Researcher: The surface this minibinder covers is a patch of loops and helix on CysA, the ATP-binding protein of sulfate/thiosulfate import from Actinomycetes.

The target sequence is: MGTLAVQVSGGRKSYPGRPTPVLDGIDLAVAAGETLAVLGASGSGKSTLLRVLAGLDRLDGGTVDWSGSPVPPATGTVFQQPLLMPWLTVGDNILFGGRFARHREGFDAAHARDLLGRFGLGALAERYPDELSGGQAQRVAVIRAAAVRPRLLLLDEPFSALDPAVRADLQDWLRGLVRELSCATVLVTHDVDEALRVADRIVLIGPGAAVREDLRVTGEDPAHVRERIVAGYRETVVPA

The starting binder, 69 residues long, is: SISLDQLVQLIVDLLYLLMGVDEEDADRVARAFIKELKEKMKKNFGATDEQIAEVEEMTIIKLKERIRQ

Backbone model:
């Protein structure tokens, strides 16, 4: 059922000066059109894994296969900081990726502009980043990432700097976006409620990115899935 | 209202994290990007040609450092 968007097999990654590998033989697959949340404590390798999936970092051992290719396809990545250019309008910010060779072939400016309207930000197109709320700025960053028409959308703690009171709306908005675009999505987060709200599937990793749980969310009782995650966290969390 | 140093850091982050710039291309990509932004920098920061050249060189240095990490 379904084609894989990306598969990591036996992924290892070490950094000089670190006593243990940051990724220590992780196996992970993401299906086309699937939204996968990767949960884990700080230092578990979540961000390193995401950078490997984006093609921004290389593994020291093992392989990454992007739908039959060892070379990453177009990816869109969103970080905790929106990284909007303050002197460009929102419209110009979302067109930004089309300026660079990696994305220029196949970039469709009309499609990119249409995304703003489709996802409720059309009225913001002529505004500048300093005229946006933090939530609006982060939505623009997500649209910018989507504008390159990625096969993988990669989100690293995208809403963690925002007030918890507004996160649910942004999570619902993100869920609507990823479902409409049908692109494979990986959400790195420490927030169990965010993962349950947005993802089709949750993977909990421990130290060295060891997979502790791999749970389907779609079609399951959220309380049961939460209980499994909480139990898995108890096994991976170092006592204070 | 960001400083030129903050602008350099923003550009480095965008080029490294969004574009996947290789070290061999860092000079070319950074110079092309700064060239596209030159008039905006003059208008928005009152930047002189000397300041723009400094932003360009610092961007290249920091981008290469980021890639090597």
């Amino acid at each position: 059922m379904g084609t894989l968007a990306v598969q990591v097999s036996g992924g290892r990654k070490s950094y000089p000066g670190r006593p243990t590998p940051v990724l220590d033989g992780i196996d992970l697959a993401v299906a086309a059109g699937e939204t996968l949340a990767v949960l884990g404590a700080s230092g578990s390798g979540k961000s390193t894994l995401l950078r490997v999936l984006a093609g921004l970092d290389r593994l020291d051992g093992g392989t990454v296969d992007w739908s039959g290719s060892p070379v990453p396809p177009a990816t869109g990545t969103v970080f905790q900081q929106p990284l909007l250019m303050p002197w460009l309008t929102v419209g110009d910010n979302i067109l930004f990726g089309g300026r660079f060779a990696r994305h220029r072939e196949g970039f469709d400016a009309a499609h990119a502009r249409d995304l703003l309207g489709r996802f409720g930000l059309g009225a913001l197109a002529e505004r500048y980043p300093d005229e946006l709320s933090g939530g609006q700025a982060q939505r623009v960053a997500v649209i910018r990432a989507a504008a390159v028409r990625p096969r993988l959308l990669l989100l690293d703690e995208p809403f963690s700097a925002l007030d918890p009171a507004v996160r649910a709306d942004l999570q619902d908005w993100l869920r609507g976006l990823v479902r409409e675009l049908s692109c494979a999505t990986v959400l790195v987060t420490h927030d169990v409620d965010e993962a349950l709200r947005v993802a089709d599937r949750i993977v909990l990793i421990g130290p060295g990115a060891a997979v502790r749980e791999d749970l389907r969310v779609t079609g399951e009782d959220p309380a049961h899935v939460r209980e499994r995650i909480v139990a898995g966290y108890r096994e991976t969390v170092v006592p204070a | 209202s960001i400083s030129l140093d903050q602008l350099v850091q923003l550009i480095v982050d965008l080029l490294y994290l969004l574009m996947g710039v290789d070290e061999e291309d860092a000079d070319r990509v950074a110079r092309a990007f700064i060239k596209e932004l030159k008039e905006k920098m003059k208008k928005n920061f009152g930047a002189t040609d000397e300041q723009i050249a400094e932003v360009e060189e610092m961007t290249i240095i920091k981008l290469k450092e980021r890639i090597r990490q």

How do they meet?

Modeller: The binder's first helix lies across target Phe79, Leu83, Met85, Trp87, Phe96 and Phe100. Its second helix shares several of these and forms a salt bridge with Arg99. All structures and outcomes here are computed, not measured. Substitutions are always in the binder, each candidate is built on and compared with the incumbent, the best design so far, and any residue numbered above 69 is the target's.

Researcher: What does asparagine 44 to arginine do?

Modeller: Predicted binding is greatly improved, making this the incumbent. Asn44, in the second helix, only grazes target Trp87. Arginine lies against Trp87 and Tyr128 and forms a salt bridge with Asp130, so its length and charge probably suit this aromatic, acidic site.

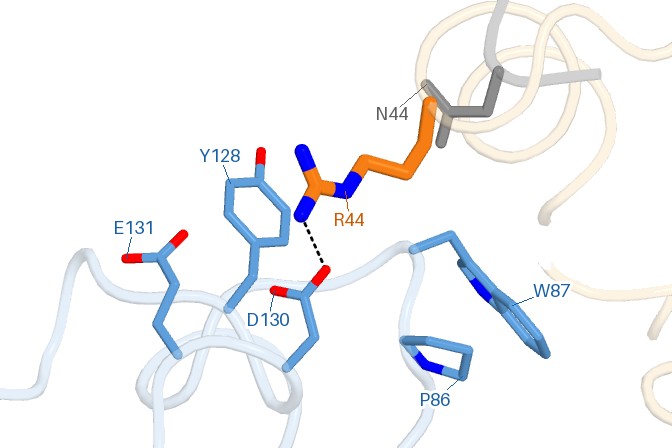
Asparagine 44 to arginine, with the old side chain gray, the new one orange, and target residues including Trp87, Tyr128 and Asp130 blue. These views use one predicted model apiece and draw its polar contacts as dashes; only those that persist from model to model count as bonds in the text.

Researcher: And leucine 18 to valine with glutamate 36 to proline?

Modeller: Computed binding goes down sharply. Leu18, in the first helix, contacts target Phe79, Leu83 and Phe100, whereas valine merely brushes Arg144. Proline gives up the salt bridge to Arg99 and may distort the second helix. Either substitution could be responsible.

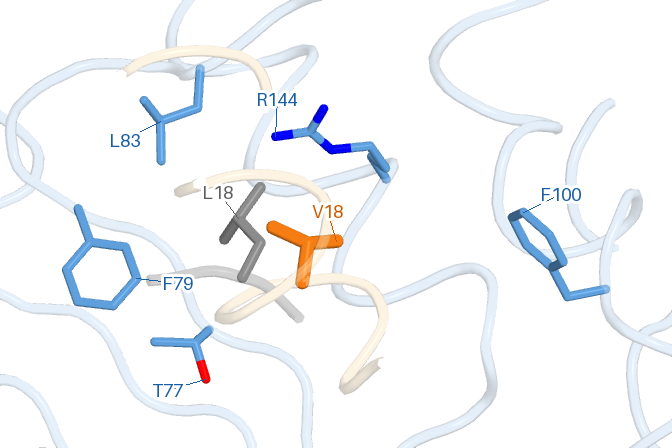
Leucine 18 to valine, with target Phe79, Leu83, Phe100 and Arg144.

Researcher: What about aspartate 13 to tryptophan?

Modeller: It scores far below the incumbent. Asp13, in the first helix, rests against target Leu83, and with tryptophan the binder cannot be placed reliably. The large ring may not fit, but there are no dependable new contacts to confirm that.

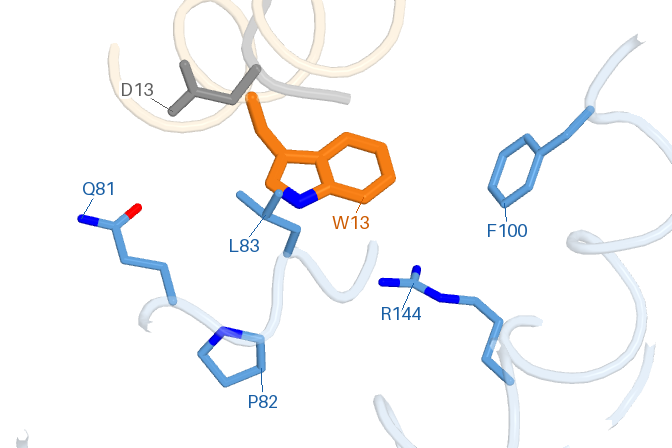
Aspartate 13 to tryptophan, laid onto the incumbent's pose, with target Gln81, Pro82 and Leu83.

Researcher: Tyrosine 16 to methionine together with lysine 40 to isoleucine?

Modeller: This candidate is a much poorer predicted binder. In the incumbent, Tyr16 lightly touches target Leu56 and Asp57, while Lys40, in the second helix, meets Leu88 and pairs with Asp92. Isoleucine cannot make that charge pair, but the new placement is uncertain and the two effects cannot be separated.

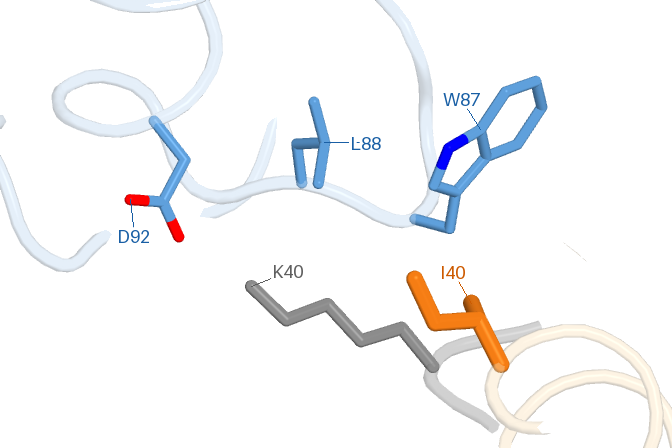
Lysine 40 to isoleucine, with target Trp87, Leu88 and Asp92.

Researcher: How does leucine 10 to histidine fare?

Modeller: The modelled interaction gets weaker. From the first helix, Leu10 reaches target Leu83, Pro86 and Trp87. Histidine keeps only Pro86, suggesting that a polar ring suits this nonpolar stretch less well.

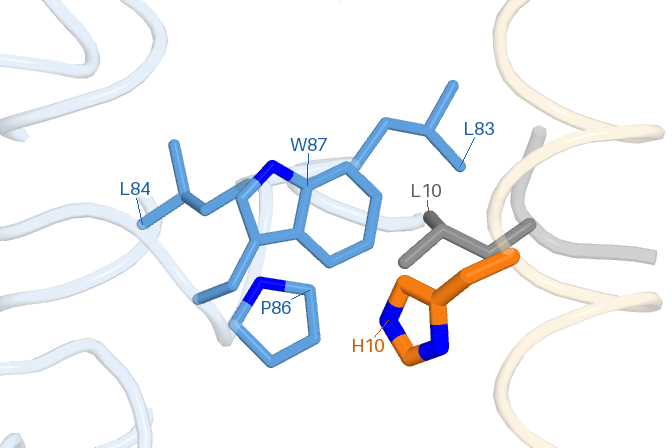
Leucine 10 to histidine, with target Leu83, Pro86 and Trp87.

Researcher: Aspartate 13 to phenylalanine plus phenylalanine 45 to leucine?

Modeller: Predicted binding is greatly reduced. Beforehand, Asp13 meets target Leu83, and Phe45, in the second helix, covers Pro86 and Trp87. Afterwards there is no trustworthy arrangement of the complex, and this pair alone cannot show which substitution matters.

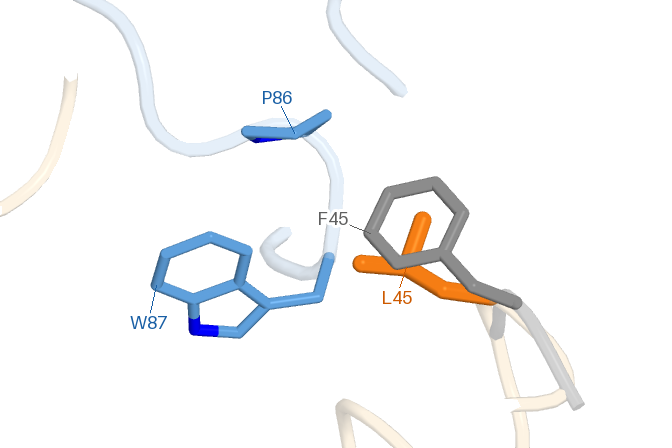
Phenylalanine 45 to leucine, with target Pro86 and Trp87.

Researcher: What happens with arginine 44 to lysine?

Modeller: Predicted binding is essentially unchanged, and arginine stays. Lysine lies against target Pro86 and Trp87, without the Tyr128 contact or the Asp130 salt bridge. That particular bridge therefore seems dispensable when the side chain remains long and positive.

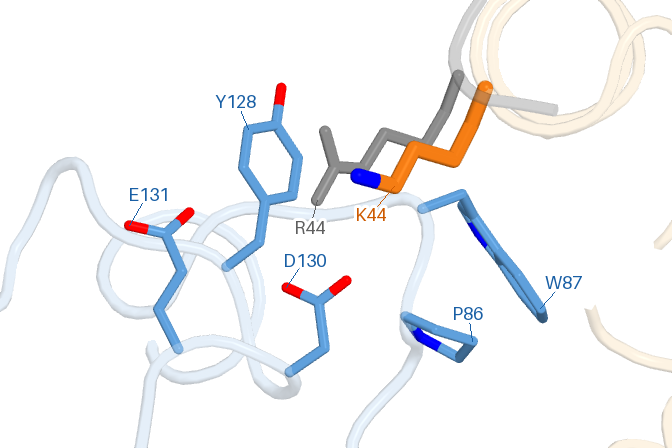
Arginine 44 to lysine, with target Pro86, Trp87, Tyr128 and Asp130.

Researcher: Leucine 17 to phenylalanine and leucine 18 to phenylalanine?

Modeller: The pair scores below the incumbent. In the first helix, Phe17 keeps target Phe79 and adds target Arg51, while Phe18 keeps Phe100, adds Arg144 and leaves Phe79. Both lose Leu83, as does binder Leu14, so the rings may fit less snugly around it.

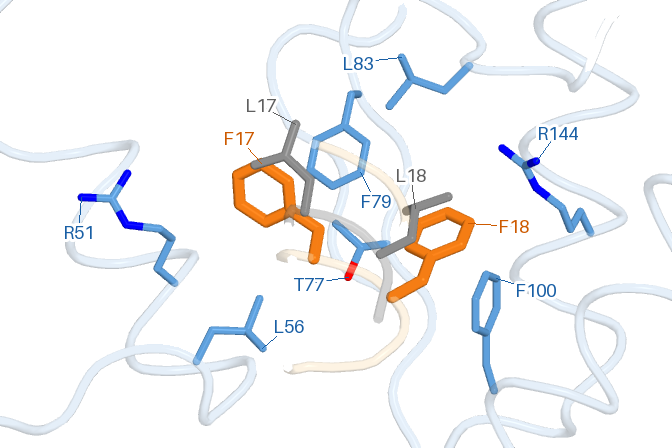
Leucines 17 and 18 to phenylalanine, with target Arg51, Phe79, Leu83, Phe100 and Arg144.

Researcher: And leucine 18 to phenylalanine alone?

Modeller: Computed binding goes down steeply. The ring trades target Phe79, Leu83 and Phe100 for Gly97 and Arg144, which suggests that this site depends on shape as well as hydrophobicity. The contacts do not clearly explain why the double substitution costs less.

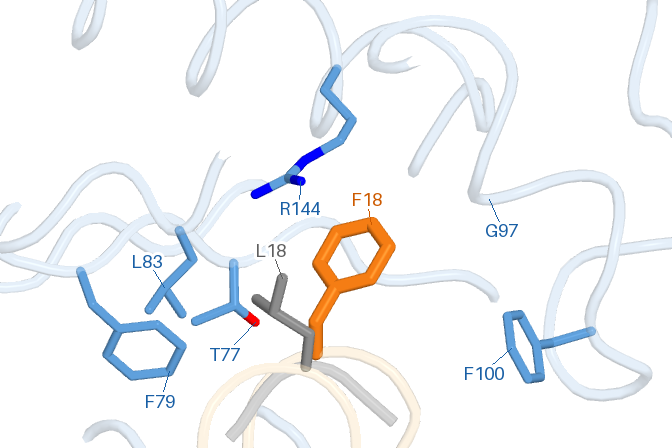
Leucine 18 to phenylalanine, with target Phe79, Leu83, Gly97, Phe100 and Arg144.

Researcher: What of leucine 37 to valine with phenylalanine 45 to asparagine?

Modeller: It scores about level with the incumbent, which is retained. In the second helix, Val37 keeps target Trp87 but loses Phe96, and Asn45 replaces packing against Pro86 and Trp87 with a hydrogen bond to Trp87. The binder also shifts, its first helix losing some contact with Phe79 and Leu83 while gaining target Leu56 and Phe96. These changes may offset one another.

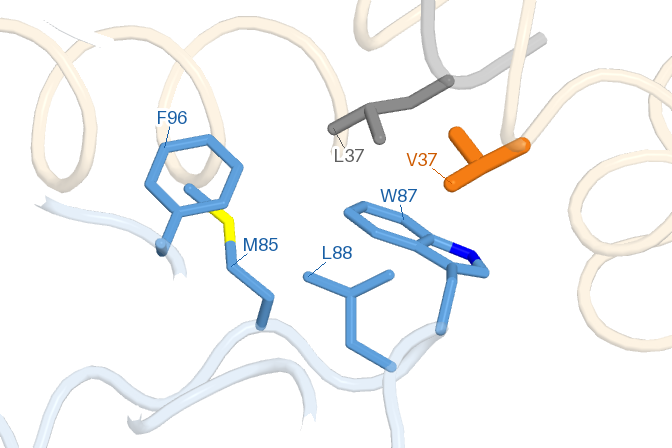
Leucine 37 to valine, with target Met85, Trp87, Leu88 and Phe96.

Researcher: Isoleucine 11 to alanine?

Modeller: That gives a poorer predicted binder. Ile11 reaches target Trp87 from the first helix. Alanine makes no lasting contact, probably because a methyl group is too short.

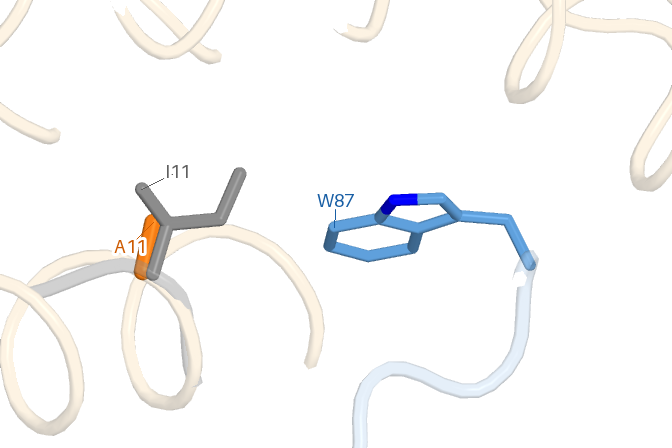
Isoleucine 11 to alanine, with target Trp87.

Researcher: What does aspartate 13 to phenylalanine do by itself?

Modeller: The modelled interaction gets much weaker. Where aspartate sits against target Leu83, phenylalanine leaves the binder without a reliable placement. This substitution is enough to account for the drop seen when it is paired with Leu45, and like tryptophan it suggests that bulky rings are unsuitable here.

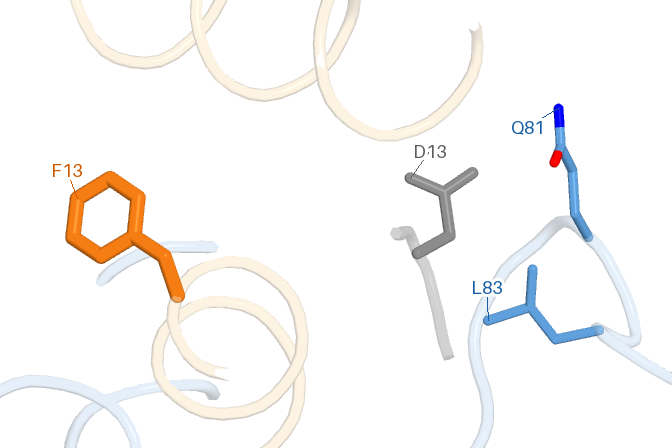
Aspartate 13 to phenylalanine, laid onto the incumbent's pose, with target Gln81 and Leu83.

Researcher: And leucine 10 to aspartate?

Modeller: Predicted binding is reduced. Aspartate loses target Leu83 and Trp87 and only skims Pro86. As with histidine, a polar group seems unable to replace leucine's nonpolar packing.

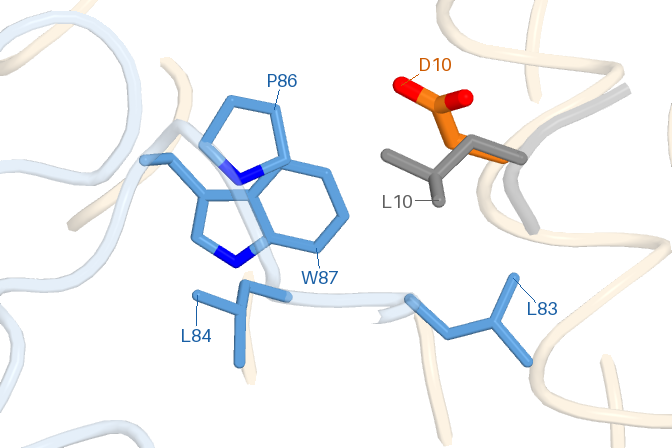
Leucine 10 to aspartate, with target Leu83, Pro86 and Trp87.

Researcher: Leucine 17 to lysine combined with arginine 44 to methionine?

Modeller: Computed binding goes down. Lys17 still meets target Phe79 and Leu83, and Met44 still meets Trp87 and Tyr128. However, the Asp130 salt bridge disappears, along with the one from binder Lys40 to Asp92. The cost could come from removing charge at 44, adding it beside nonpolar residues at 17, or both.

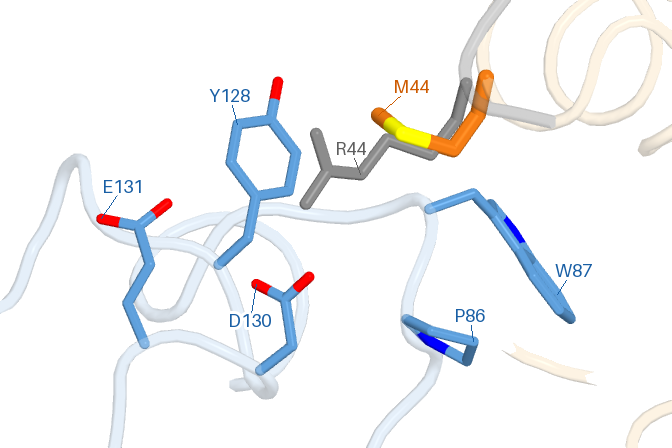
Arginine 44 to methionine, with target Trp87, Tyr128 and Asp130.

Researcher: How about phenylalanine 45 to aspartate?

Modeller: This candidate scores below the incumbent. Packing against target Pro86 and Trp87 dwindles to a glancing touch on Trp87. A short, charged side chain is probably a poor partner for those rings.

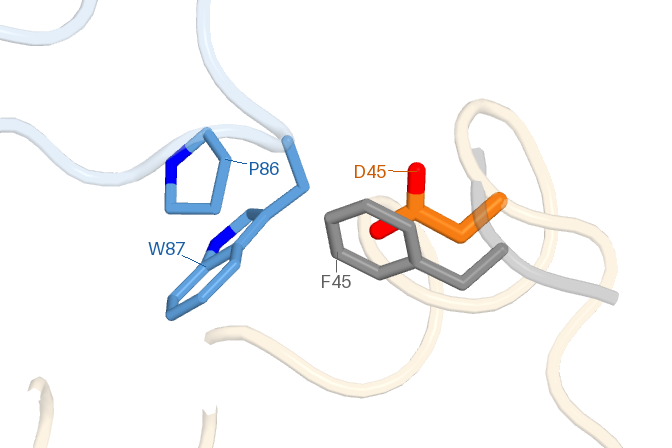
Phenylalanine 45 to aspartate, with target Pro86 and Trp87.

Researcher: And phenylalanine 45 to leucine alone?

Modeller: It is a better predicted binder and becomes the incumbent, carrying Arg44 and Leu45. Leucine keeps target Trp87 but not Pro86, and binder Arg44 gains a salt bridge to Glu131. The smaller nonpolar side chain may let its neighbour settle closer to the acidic loop.

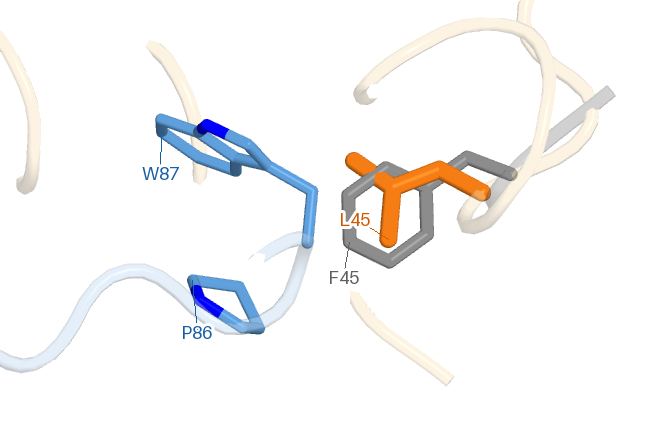
Phenylalanine 45 to leucine, with target Pro86 and Trp87.

Researcher: Methionine 41 to isoleucine with arginine 44 to leucine?

Modeller: Predicted binding is sharply reduced. Ile41, in the second helix, retains target Trp87. Leu44 meets Pro86 and Trp87 but loses Tyr128 and the bridges to Asp130 and Glu131. Binder Leu37, Lys40 and Leu45 also lose contacts. The missing charge is a plausible cause, though neither substitution is isolated.

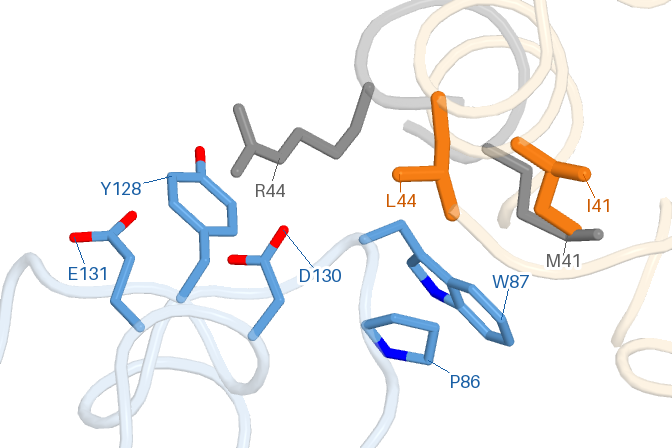
Methionine 41 to isoleucine and arginine 44 to leucine, with target Trp87, Tyr128, Asp130 and Glu131.

Researcher: Aspartate 22 to lysine with leucine 37 to histidine?

Modeller: The modelled interaction gets stronger, and both are carried forward. His37 keeps leucine's contacts with target Trp87 and Phe96 and adds a hydrogen bond to Trp87. In a binder loop, Lys22 just brushes target Gly55, where aspartate has no stable contact. Binder Phe33 and Lys40 gain packing on Trp87, while Leu10 loses it and Lys40 loses its bridge to Asp92. The hydrogen bond may help, but so may the charge reversal at 22.

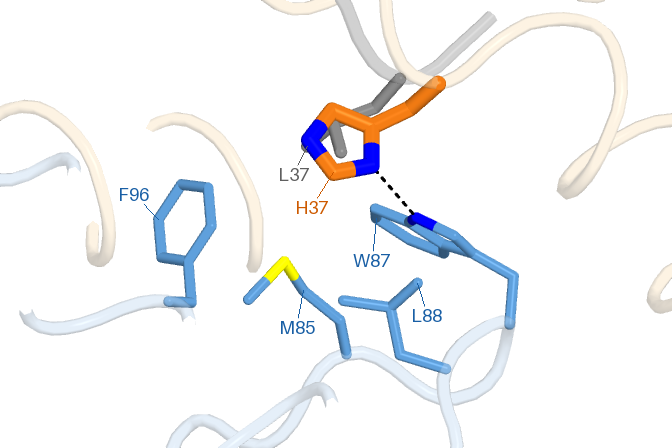
Leucine 37 to histidine, with target Met85, Trp87, Leu88 and Phe96.

Researcher: Which design is best overall?

Modeller: The one carrying Lys22, His37, Arg44 and Leu45. It scores far above the start, and its interface is predicted with confidence.

Its sequence is: SISLDQLVQLIVDLLYLLMGVKEEDADRVARAFIKEHKEKMKKRLGATDEQIAEVEEMTIIKLKERIRQ

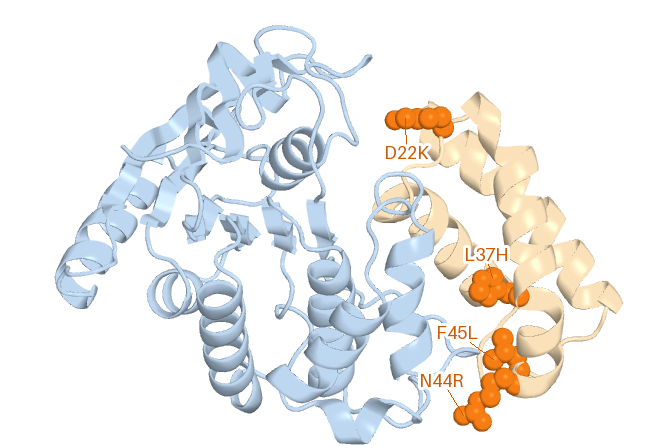
The whole final complex, with the target pale blue, the binder pale orange and the side chains that differ from the start as orange spheres.

Researcher: What does this target want from a binder?

Modeller: The predictions favor surrounding target Trp87, here with binder Leu7, Ile11, Phe33, His37, Lys40, Met41, Arg44 and Leu45. They favor a long, positive side chain at 44, near Asp130 and Glu131, leucine over phenylalanine at 45, and isoleucine's reach at 11. Histidine at 37 offers both packing and a hydrogen bond, though its gain is seen only alongside Lys22.

Along the first helix, they favor leucine at 10 and 18, against the nonpolar surface of target Phe79, Leu83, Pro86 and Phe100, and keeping aspartate at 13. They argue against large aromatic rings at 13 or 18, histidine or aspartate at 10, alanine at 11 and aspartate at 45. Proline at 36, isoleucine at 40 and nonpolar residues at 44 also look unfavorable, but that evidence comes only from paired substitutions.